The target was an anti-sigma factor antagonist from Bacillales, possibly a single domain of it, with the sequence: MLQYSTTQEDSHLTVTFDGDFDIEATELIQDTIKPMLSDYSIVTINLSKVPFVDSSGMGLLIDLVRSMESSATVVRIAEVREEVFEVFELLQLPEILGEGTFV

The starting binder was a nanobody (VHH): EVQLQASGGGFVQPGGSLRLSCAASGYIGSNFILGWFRQAPGKEREFVSAISWGEGGLTYYADSVKGRFTISRDNSKNTVYLQMNSLRAEDTATYYCAPVGYGFGGRPERYYGYWGQGTQVTVSS

In silico complex, binder last:
């Protein structure tokens, strides 16, 4: 099961996920994570402890980032493992979501 | 677990068109991303196009097919289509549909059997 932790510094929230980012994360992302992000100027989604993102998890992550496009919140995605990032590049996510999204 | 079956390949002349189908059985979450991949003999498998079940139905295309191929879906049939127009000889390959994220850095054990036999597309005069 996917777990998370948060750290806050001023208006910057870091959400660190731990575990597989797959369909079981749907309710967590939509009901818990999304609602908390709009209160911050910068949100960093840290994926250093995420060894696997499946097809559903990929879509959830994209939806999470895109859902903030209409707000003042800047979302960044950090510490993506190499094998997971290769899939992001395959889909041209840096181009689609903005090169500055991935740090 | 999702089962995917690609079909609709065939023989076509350069400049022609084909429509491939990928039928999915089993549960598909609202954020699922399904991709088309192809492999020509002696070549590595390459990404062609993908579509999400998520809001907005985001579509993705490899540069080599942009403007010529169109991916779409019919949620009532759990089917994804790849409309291939202006076909060229270099599009000749076996085409597979598969969940994105597997076979390119994912955990292969979660997708045993998903790639199937594919469907052959041959573009030749």
């Amino acid at each position: 099961m996917l777990q998370y932790s948060t750290t806050q510094e001023d208006s910057h929230l870091t959400v660190t996920f731990d575990g597989d980012f797959d369909i079981e994360a749907t309710e967590l992302i939509q009901d818990t994570i999304k609602p908390m992000l709009s209160d911050y100027s910068i949100v960093t989604i840290n994926l250093s402890k995420v060894p696997f993102v499946d097809s559903s998890g990929m879509g959830l992550l994209i939806d999470l980032v895109r859902s903030m496009e209409s707000s003042a919140t800047v979302v960044r995605i950090a510490e993506v493992r190499e094998e997971v990032f290769e899939v992001f590049e395959l889909l041209q996510l840096p181009e689609i979501l903005g090169e500055g999204t991935f740090v | 677990e999702v089962q995917l079956q690609a079909s609709g390949g065939g023989f076509v002349q350069p400049g022609g068109s084909l429509r491939l189908s990928c039928a999915a059985s089993g549960y598909i979450g609202s954020n699922f991303i399904l991709g088309w991949f192809r492999q020509a003999p002696g070549k590595e498998r390459e990404f062609v196009s993908a579509i999400s079940w998520g809001e907005g139905g985001l579509t993705y295309y490899a540069d080599s097919v942009k403007g010529r191929f169109t991916i779409s879906r019919d949620n009532s049939k759990n089917t994804v289509y790849l409309q291939m127009n202006s076909l060229r000889a270099e599009d000749t390959a076996t085409y597979y549909c598969a969940p994105v994220g597997y076979g390119f850095g994912g955990r292969p054990e979660r997708y045993y059997g998903y790639w199937g036999q594919g469907t052959q597309v041959t573009v030749s005069s």

Residues are numbered sequentially along each chain, not by an antibody scheme. The site centred on the target's loop from Pro51 to Asp54 and the helical stretch from Ser55 to Arg66. Helices bearing Ile23, Thr26 and Gln30, and the hydrophobic Val84, Val87, Leu90 and Leu91, completed it. All structures and effects on binding described here were computed, and none was measured. Each step was compared with the parent sequence, the best design up to that point.

The first step placed histidine at Gly29 and tyrosine at Asn31, both in CDR1, and left predicted binding essentially unchanged. His29 rested on the target's Ile23 and hydrogen-bonded to Thr26. Tyr31 kept asparagine's contacts with the target's Gly59 and Leu60, added Thr26, Ser56 and Asp63, and hydrogen-bonded to Gln30. Why the broader contact brought no benefit was unclear, and the starting sequence remained the parent.

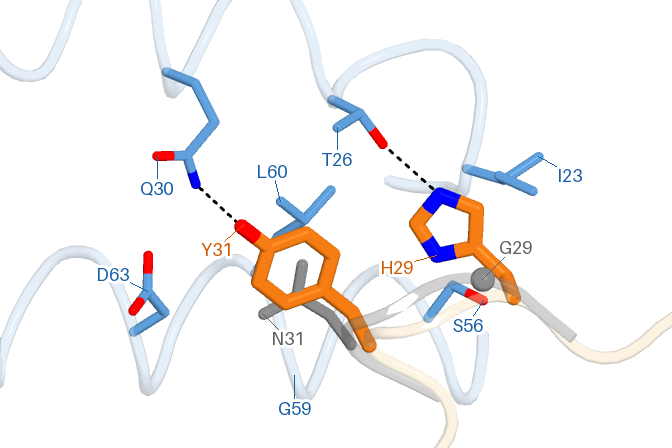
Tyr31 and His29 near the target's Ile23, Thr26, Gln30 and Leu60, with old side chains gray, new ones orange and target residues blue. Dashes in these pictures mark polar contacts in a single prediction; the discussion ignores those that don't recur across predictions.

Threonine in place of Asn31, with serine in place of Tyr102 in CDR3, gave a predicted gain. Thr31 still lay against the target's Gly59 and Leu60 and added a hydrogen bond to the Ser56 backbone. Tyr102 had contacted the target's Phe52 and Asp54, whereas Ser102 formed backbone hydrogen bonds with Val53 and touched Val84. The smaller residue may have let CDR3 pair with the target's loop. Both changes entered the parent sequence.

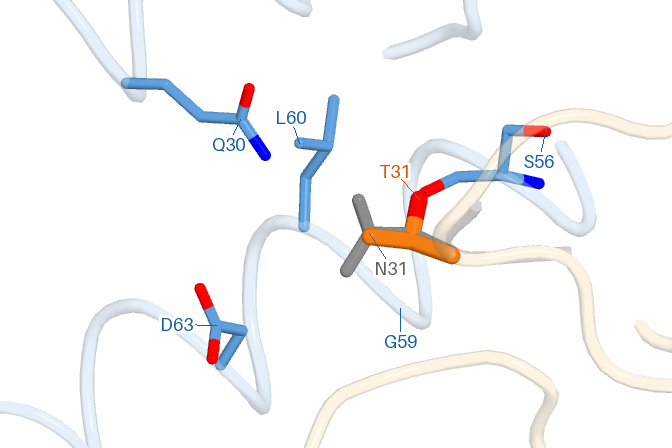
Threonine in place of Asn31, beside the target's Ser56, Gly59 and Leu60.

With asparagine in place of Phe32 in CDR1 and glycine in place of Pro108 in CDR3, the binder was predicted to bind more weakly. Asn32 exchanged the ring's packing on the target's Ser55 for hydrogen bonds to Ser55 and Ser56, which may not have repaid the cost of shedding water. Gly108 only grazed the target's Glu86, and the binder's Arg110 left Phe52. The pair was discarded.

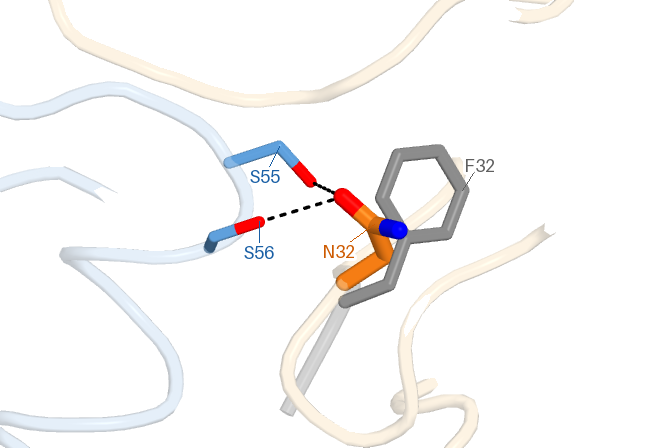
Asparagine in place of Phe32, with the target's Ser55 and Ser56.

Glycine in place of both Pro99 and Ser102 in CDR3 produced a large predicted loss. Pro99 had hardly met the target, while Ser102 had bonded to its Val53. The variant could not be placed reliably, perhaps because two extra glycines made the loop too flexible.

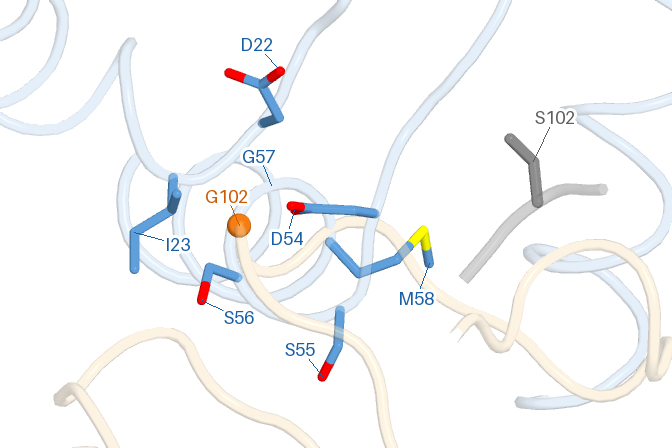
Glycine in place of Ser102, laid onto the parent's pose, with the target's Asp54, Ser55 and Met58.

Leucine in place of Ile33 in CDR1 and valine in place of Arg110 in CDR3 led to a predicted loss. Leu33 kept a backbone hydrogen bond to the target's Ser55 and contact with Met58, but lost Gly59. Val110 gave up arginine's contact with the target's Phe52, and the binder's Phe104 left Leu90. Thinner packing in both loops was a plausible cause.

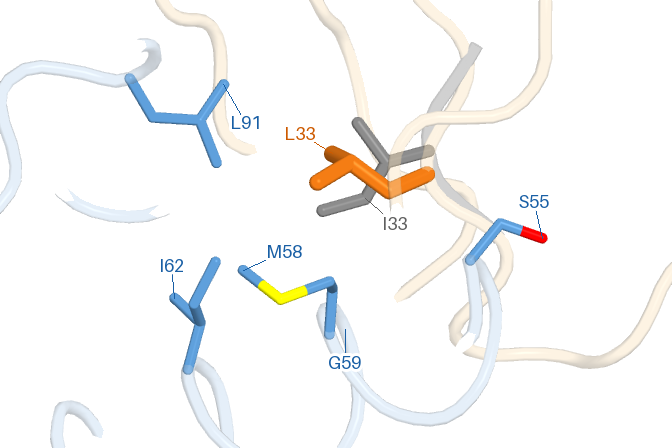
Leucine in place of Ile33, near the target's Ser55, Met58 and Gly59.

The next step put isoleucine in place of Thr31 and aspartate in place of Glu55 in CDR2, and the result was predicted to bind far more weakly. Isoleucine lacks the hydroxyl with which threonine could bond to the target's Ser56, and Glu55 had made a backbone hydrogen bond with the target's Arg66. No dependable model of the complex emerged to distinguish these explanations.

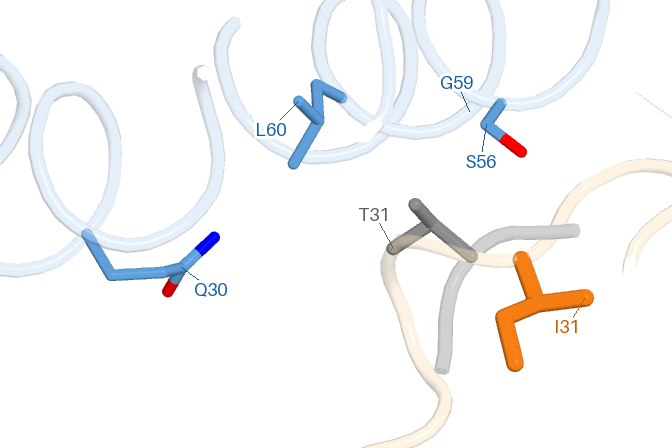
Isoleucine in place of Thr31, with the target's Ser56, Gly59 and Leu60.

Combining leucine in place of Ile33 with aspartate in place of Glu55 also brought a large predicted loss. Leu33 stayed bonded to the target's Ser55 but no longer covered Met58 or Gly59, suggesting that isoleucine's branching fitted this helix better. Asp55 formed a salt bridge with the target's Arg66, which did not rescue the pair.

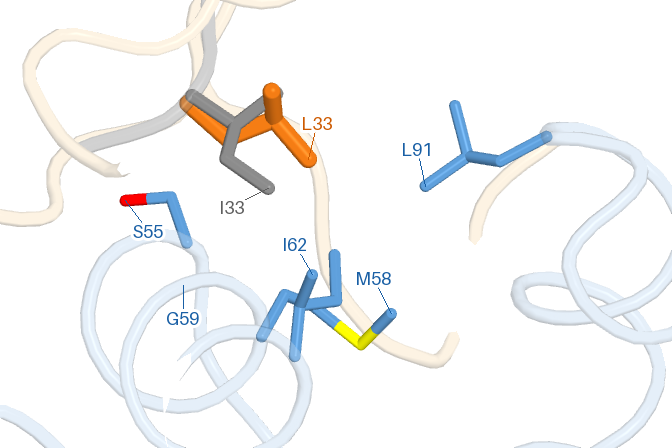
Leucine in place of Ile33, shown with the target's Met58, Gly59 and Ile62.

Serine in place of Phe32 and tryptophan in place of Gly101 in CDR3 were predicted to weaken binding greatly. Ser32 hydrogen-bonded to the target's Ser56 but gave up the packing on Ser55. Gly101 had lain lightly against the target's Val53, Asp54, Ser55, Met58 and Val87, whereas tryptophan rested on Phe52 and Asp54. The original space probably had no room for an indole ring.

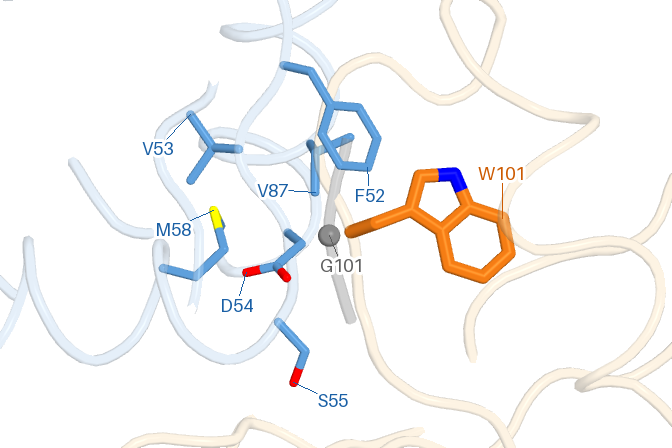
Tryptophan in place of Gly101, among the target's Phe52, Val53, Asp54 and Met58.

Histidine in place of Val100 and serine in place of Gly101 gave another large predicted loss. Val100 had paired its backbone with the target's Ser55 and packed against Leu91. The variant had no trustworthy binding arrangement, but a polar ring beside leucine and added bulk at position 101 could each have disturbed the fit.

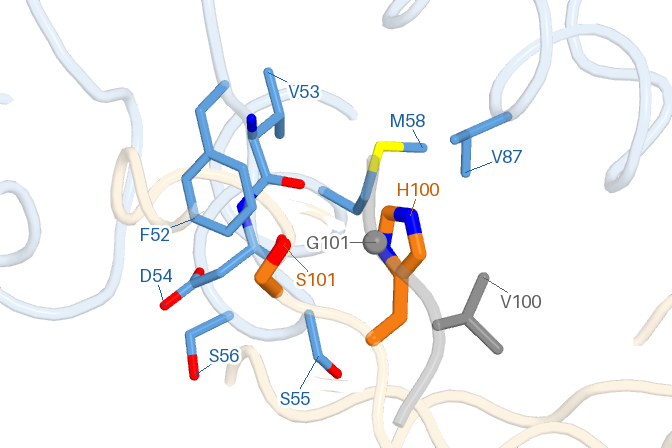
His100 and Ser101, laid onto the parent's pose, near the target's Val53, Ser55 and Val87.

A predicted loss followed from aspartate in place of Ser30 in CDR1 and isoleucine in place of Leu58 in CDR2. Neither residue at position 30 engaged the target steadily. Leu58 had packed against the target's Arg66, but isoleucine, branching nearer the backbone, only brushed it and Ile62. The binder's Phe104 also left Leu90, so reduced packing may have been responsible.

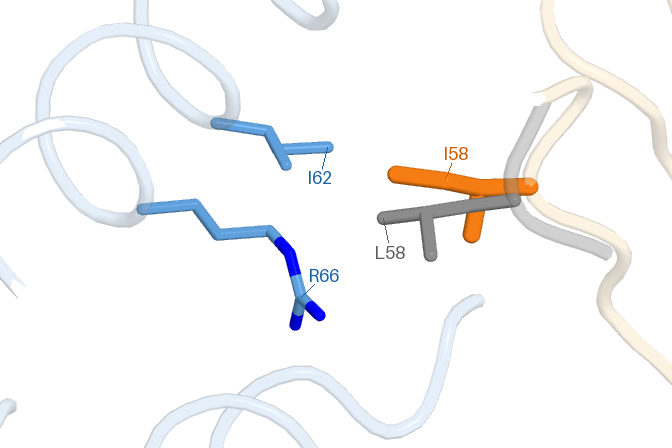
Isoleucine in place of Leu58, with the target's Ile62 and Arg66.

The variant with proline in place of Ser30 and glycine in place of Pro108 was predicted to bind more tightly. Pro30 scarcely reached the target's Thr26, and Gly108 made no lasting contact, so the effect was probably indirect, through loop shape. The binder's Glu55 gained a backbone hydrogen bond with the target's Asp63, and its Tyr111 engaged Asp54 and Ser55, although its Arg107 left Phe52. Both changes were carried forward.

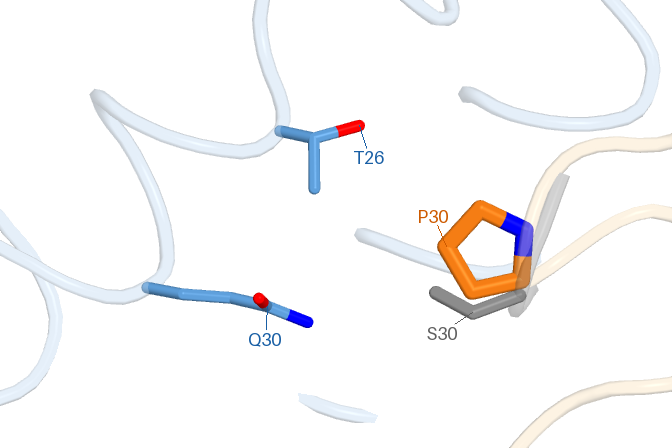
Proline in place of Ser30, near the target's Thr26 and Gln30.

Proline in place of Phe32, with tyrosine in place of Phe104 in CDR3, caused a large predicted loss. Pro32 made only glancing contact with the target's Ser55 and Ser56, and Tyr104 did not keep phenylalanine's hold on Leu90, a greasy partner that offers nothing to a hydroxyl. The binder's Arg110 and Tyr111 also lost contacts, suggesting a wider shift in CDR3.

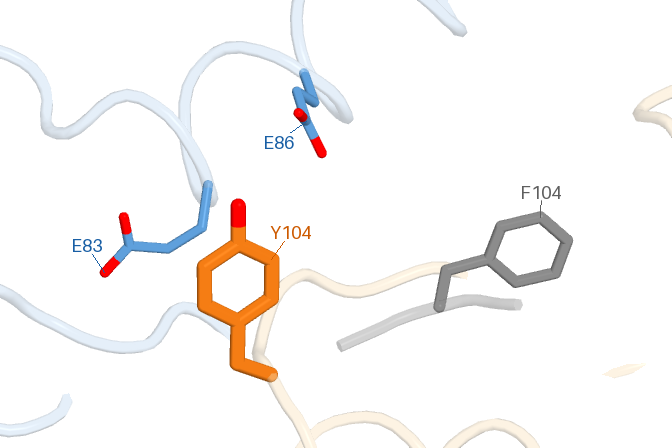
Tyrosine in place of Phe104, with the parent laid onto the new pose, near the target's Glu83 and Glu86.

Leucine in place of Gly29 and glutamine in place of Phe32 lowered the predicted affinity. Leu29 reached the target's Ile23, and Gln32 hydrogen-bonded to Ser55 while touching Ser56. However, the binder's Tyr27 left Ile23, and its Thr31 lost Gly59 and switched its bond away from the Ser56 backbone. CDR1 seemed to have traded contacts more than added them.

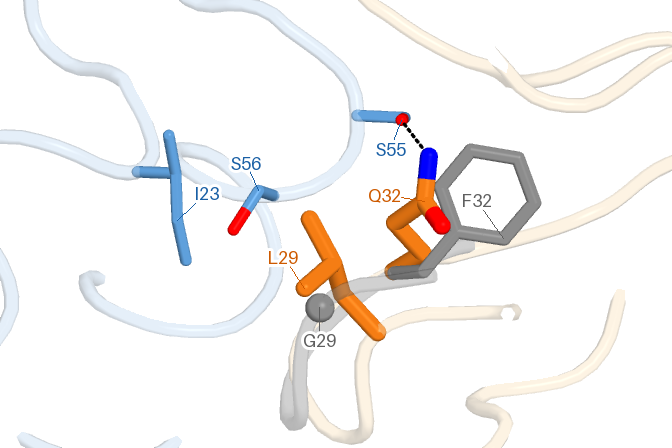
Gln32 and Leu29, with the target's Ile23, Ser55 and Ser56.

Aspartate in place of Gly29 and tyrosine in place of Thr31 yielded a predicted gain. Asp29 packed on the target's Ile23 and hydrogen-bonded to Ser56, which had lost threonine as a bonding partner. Tyr31 spread across the target's Ser56, Gly59, Leu60 and Asp63 and bonded to Gln30. The binder's Tyr27 lost its Ile23 contact, and its Glu55 lost its backbone bonds. Since Tyr31 had brought no gain alongside His29, its value probably depended on its surroundings. This variant became the parent sequence.

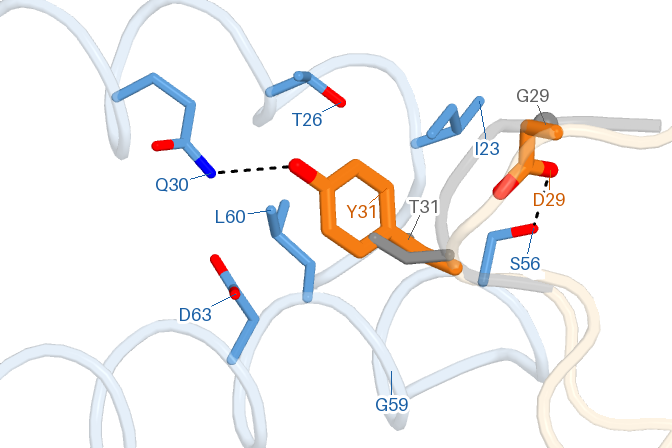
Tyr31 and Asp29, facing the target's Ile23, Gln30, Ser56 and Leu60.

With glycine in place of Ser102 and arginine in place of Tyr111 in CDR3, binding was predicted to weaken. Gly102 retained the backbone pairing with the target's Val53 but lost the additional hydrogen bond and the Val84 contact, suggesting a role for serine's side chain. Arg111 lost tyrosine's faint contacts, and a regained backbone bond from the binder's Val100 to the target's Ser55 did not compensate.

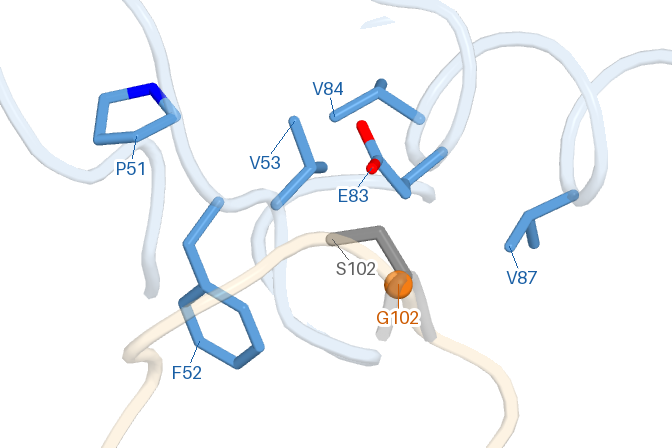
Glycine in place of Ser102, beside the target's Val53 and Val84.

Restoring asparagine in place of Tyr31 and tyrosine in place of Ser102 gave a predicted loss. Asn31 still touched the target's Ser56, Gly59 and Leu60, but reached neither Gln30 nor Asp63. Tyr102 kept the backbone pairing with the target's Val53 and lay against Glu83 and Val84, yet lacked serine's additional bond. Either missing hydrogen bond might have contributed.

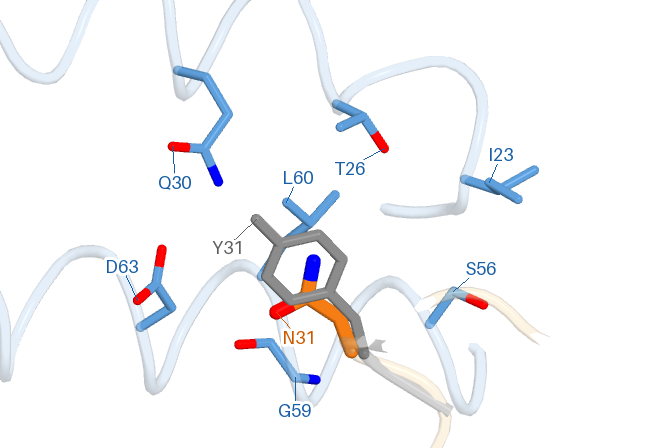
Asparagine in place of Tyr31, with the target's Gln30, Gly59, Leu60 and Asp63.

Glutamine in place of Tyr31 and phenylalanine in place of Leu58 resulted in a large predicted loss. The changes removed the ring that had covered the target's central helix and enlarged the residue facing its Arg66. The position of this variant on the target was too uncertain to interpret further.

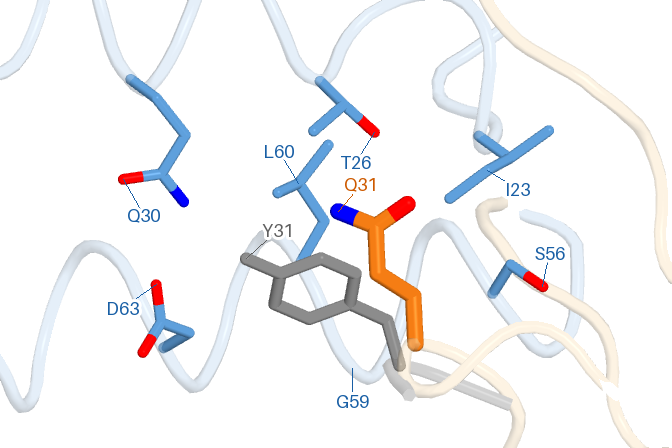
Glutamine in place of Tyr31, laid onto the parent's pose, near the target's Gln30 and Leu60.

The best design carried Asp29, Pro30, Tyr31, Ser102 and Gly108. Its interface was confidently modelled, and it was predicted to bind far more tightly than the starting nanobody. Its sequence was: EVQLQASGGGFVQPGGSLRLSCAASGYIDPYFILGWFRQAPGKEREFVSAISWGEGGLTYYADSVKGRFTISRDNSKNTVYLQMNSLRAEDTATYYCAPVGSGFGGRGERYYGYWGQGTQVTVSS

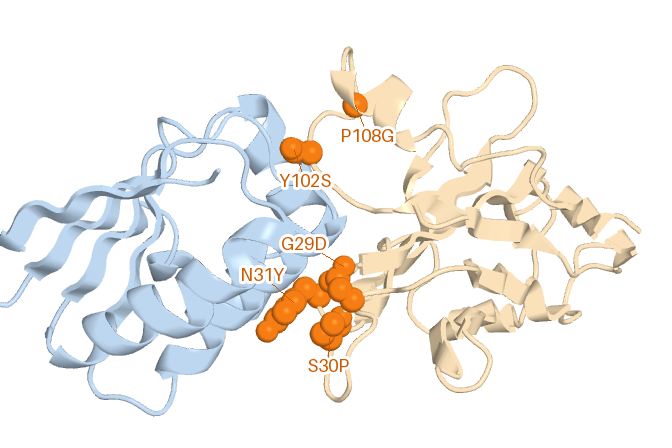
The final complex, with the target pale blue, the binder pale orange and the side chains that differ from the start as orange spheres.

Because changes always came in pairs, preferences at single positions remained inferences. In CDR1, the predictions favored aspartate at 29 bonding to the target's Ser56, tyrosine at 31 spanning the helix towards Gln30, phenylalanine at 32 over Ser55, and isoleucine at 33 against Met58 and Gly59. In CDR3, they favored valine at 100 on the target's Leu91, glycine at 101, and a small hydroxyl side chain at 102 beside the Val53 backbone. Proline at 30 with glycine at 108 appeared to help indirectly.

The binder's Leu58 against the target's Arg66 was also preferred. The untested framework supplied Phe47 and Tyr60 for the target's hydrophobic patch around Leu91, and Asp63 and Lys66 for hydrogen bonds to the target's Gln92. The predictions argued against replacing Phe32, putting leucine at 33, adding a side chain at 101, shortening Glu55, or trading close packing for extra polar contacts.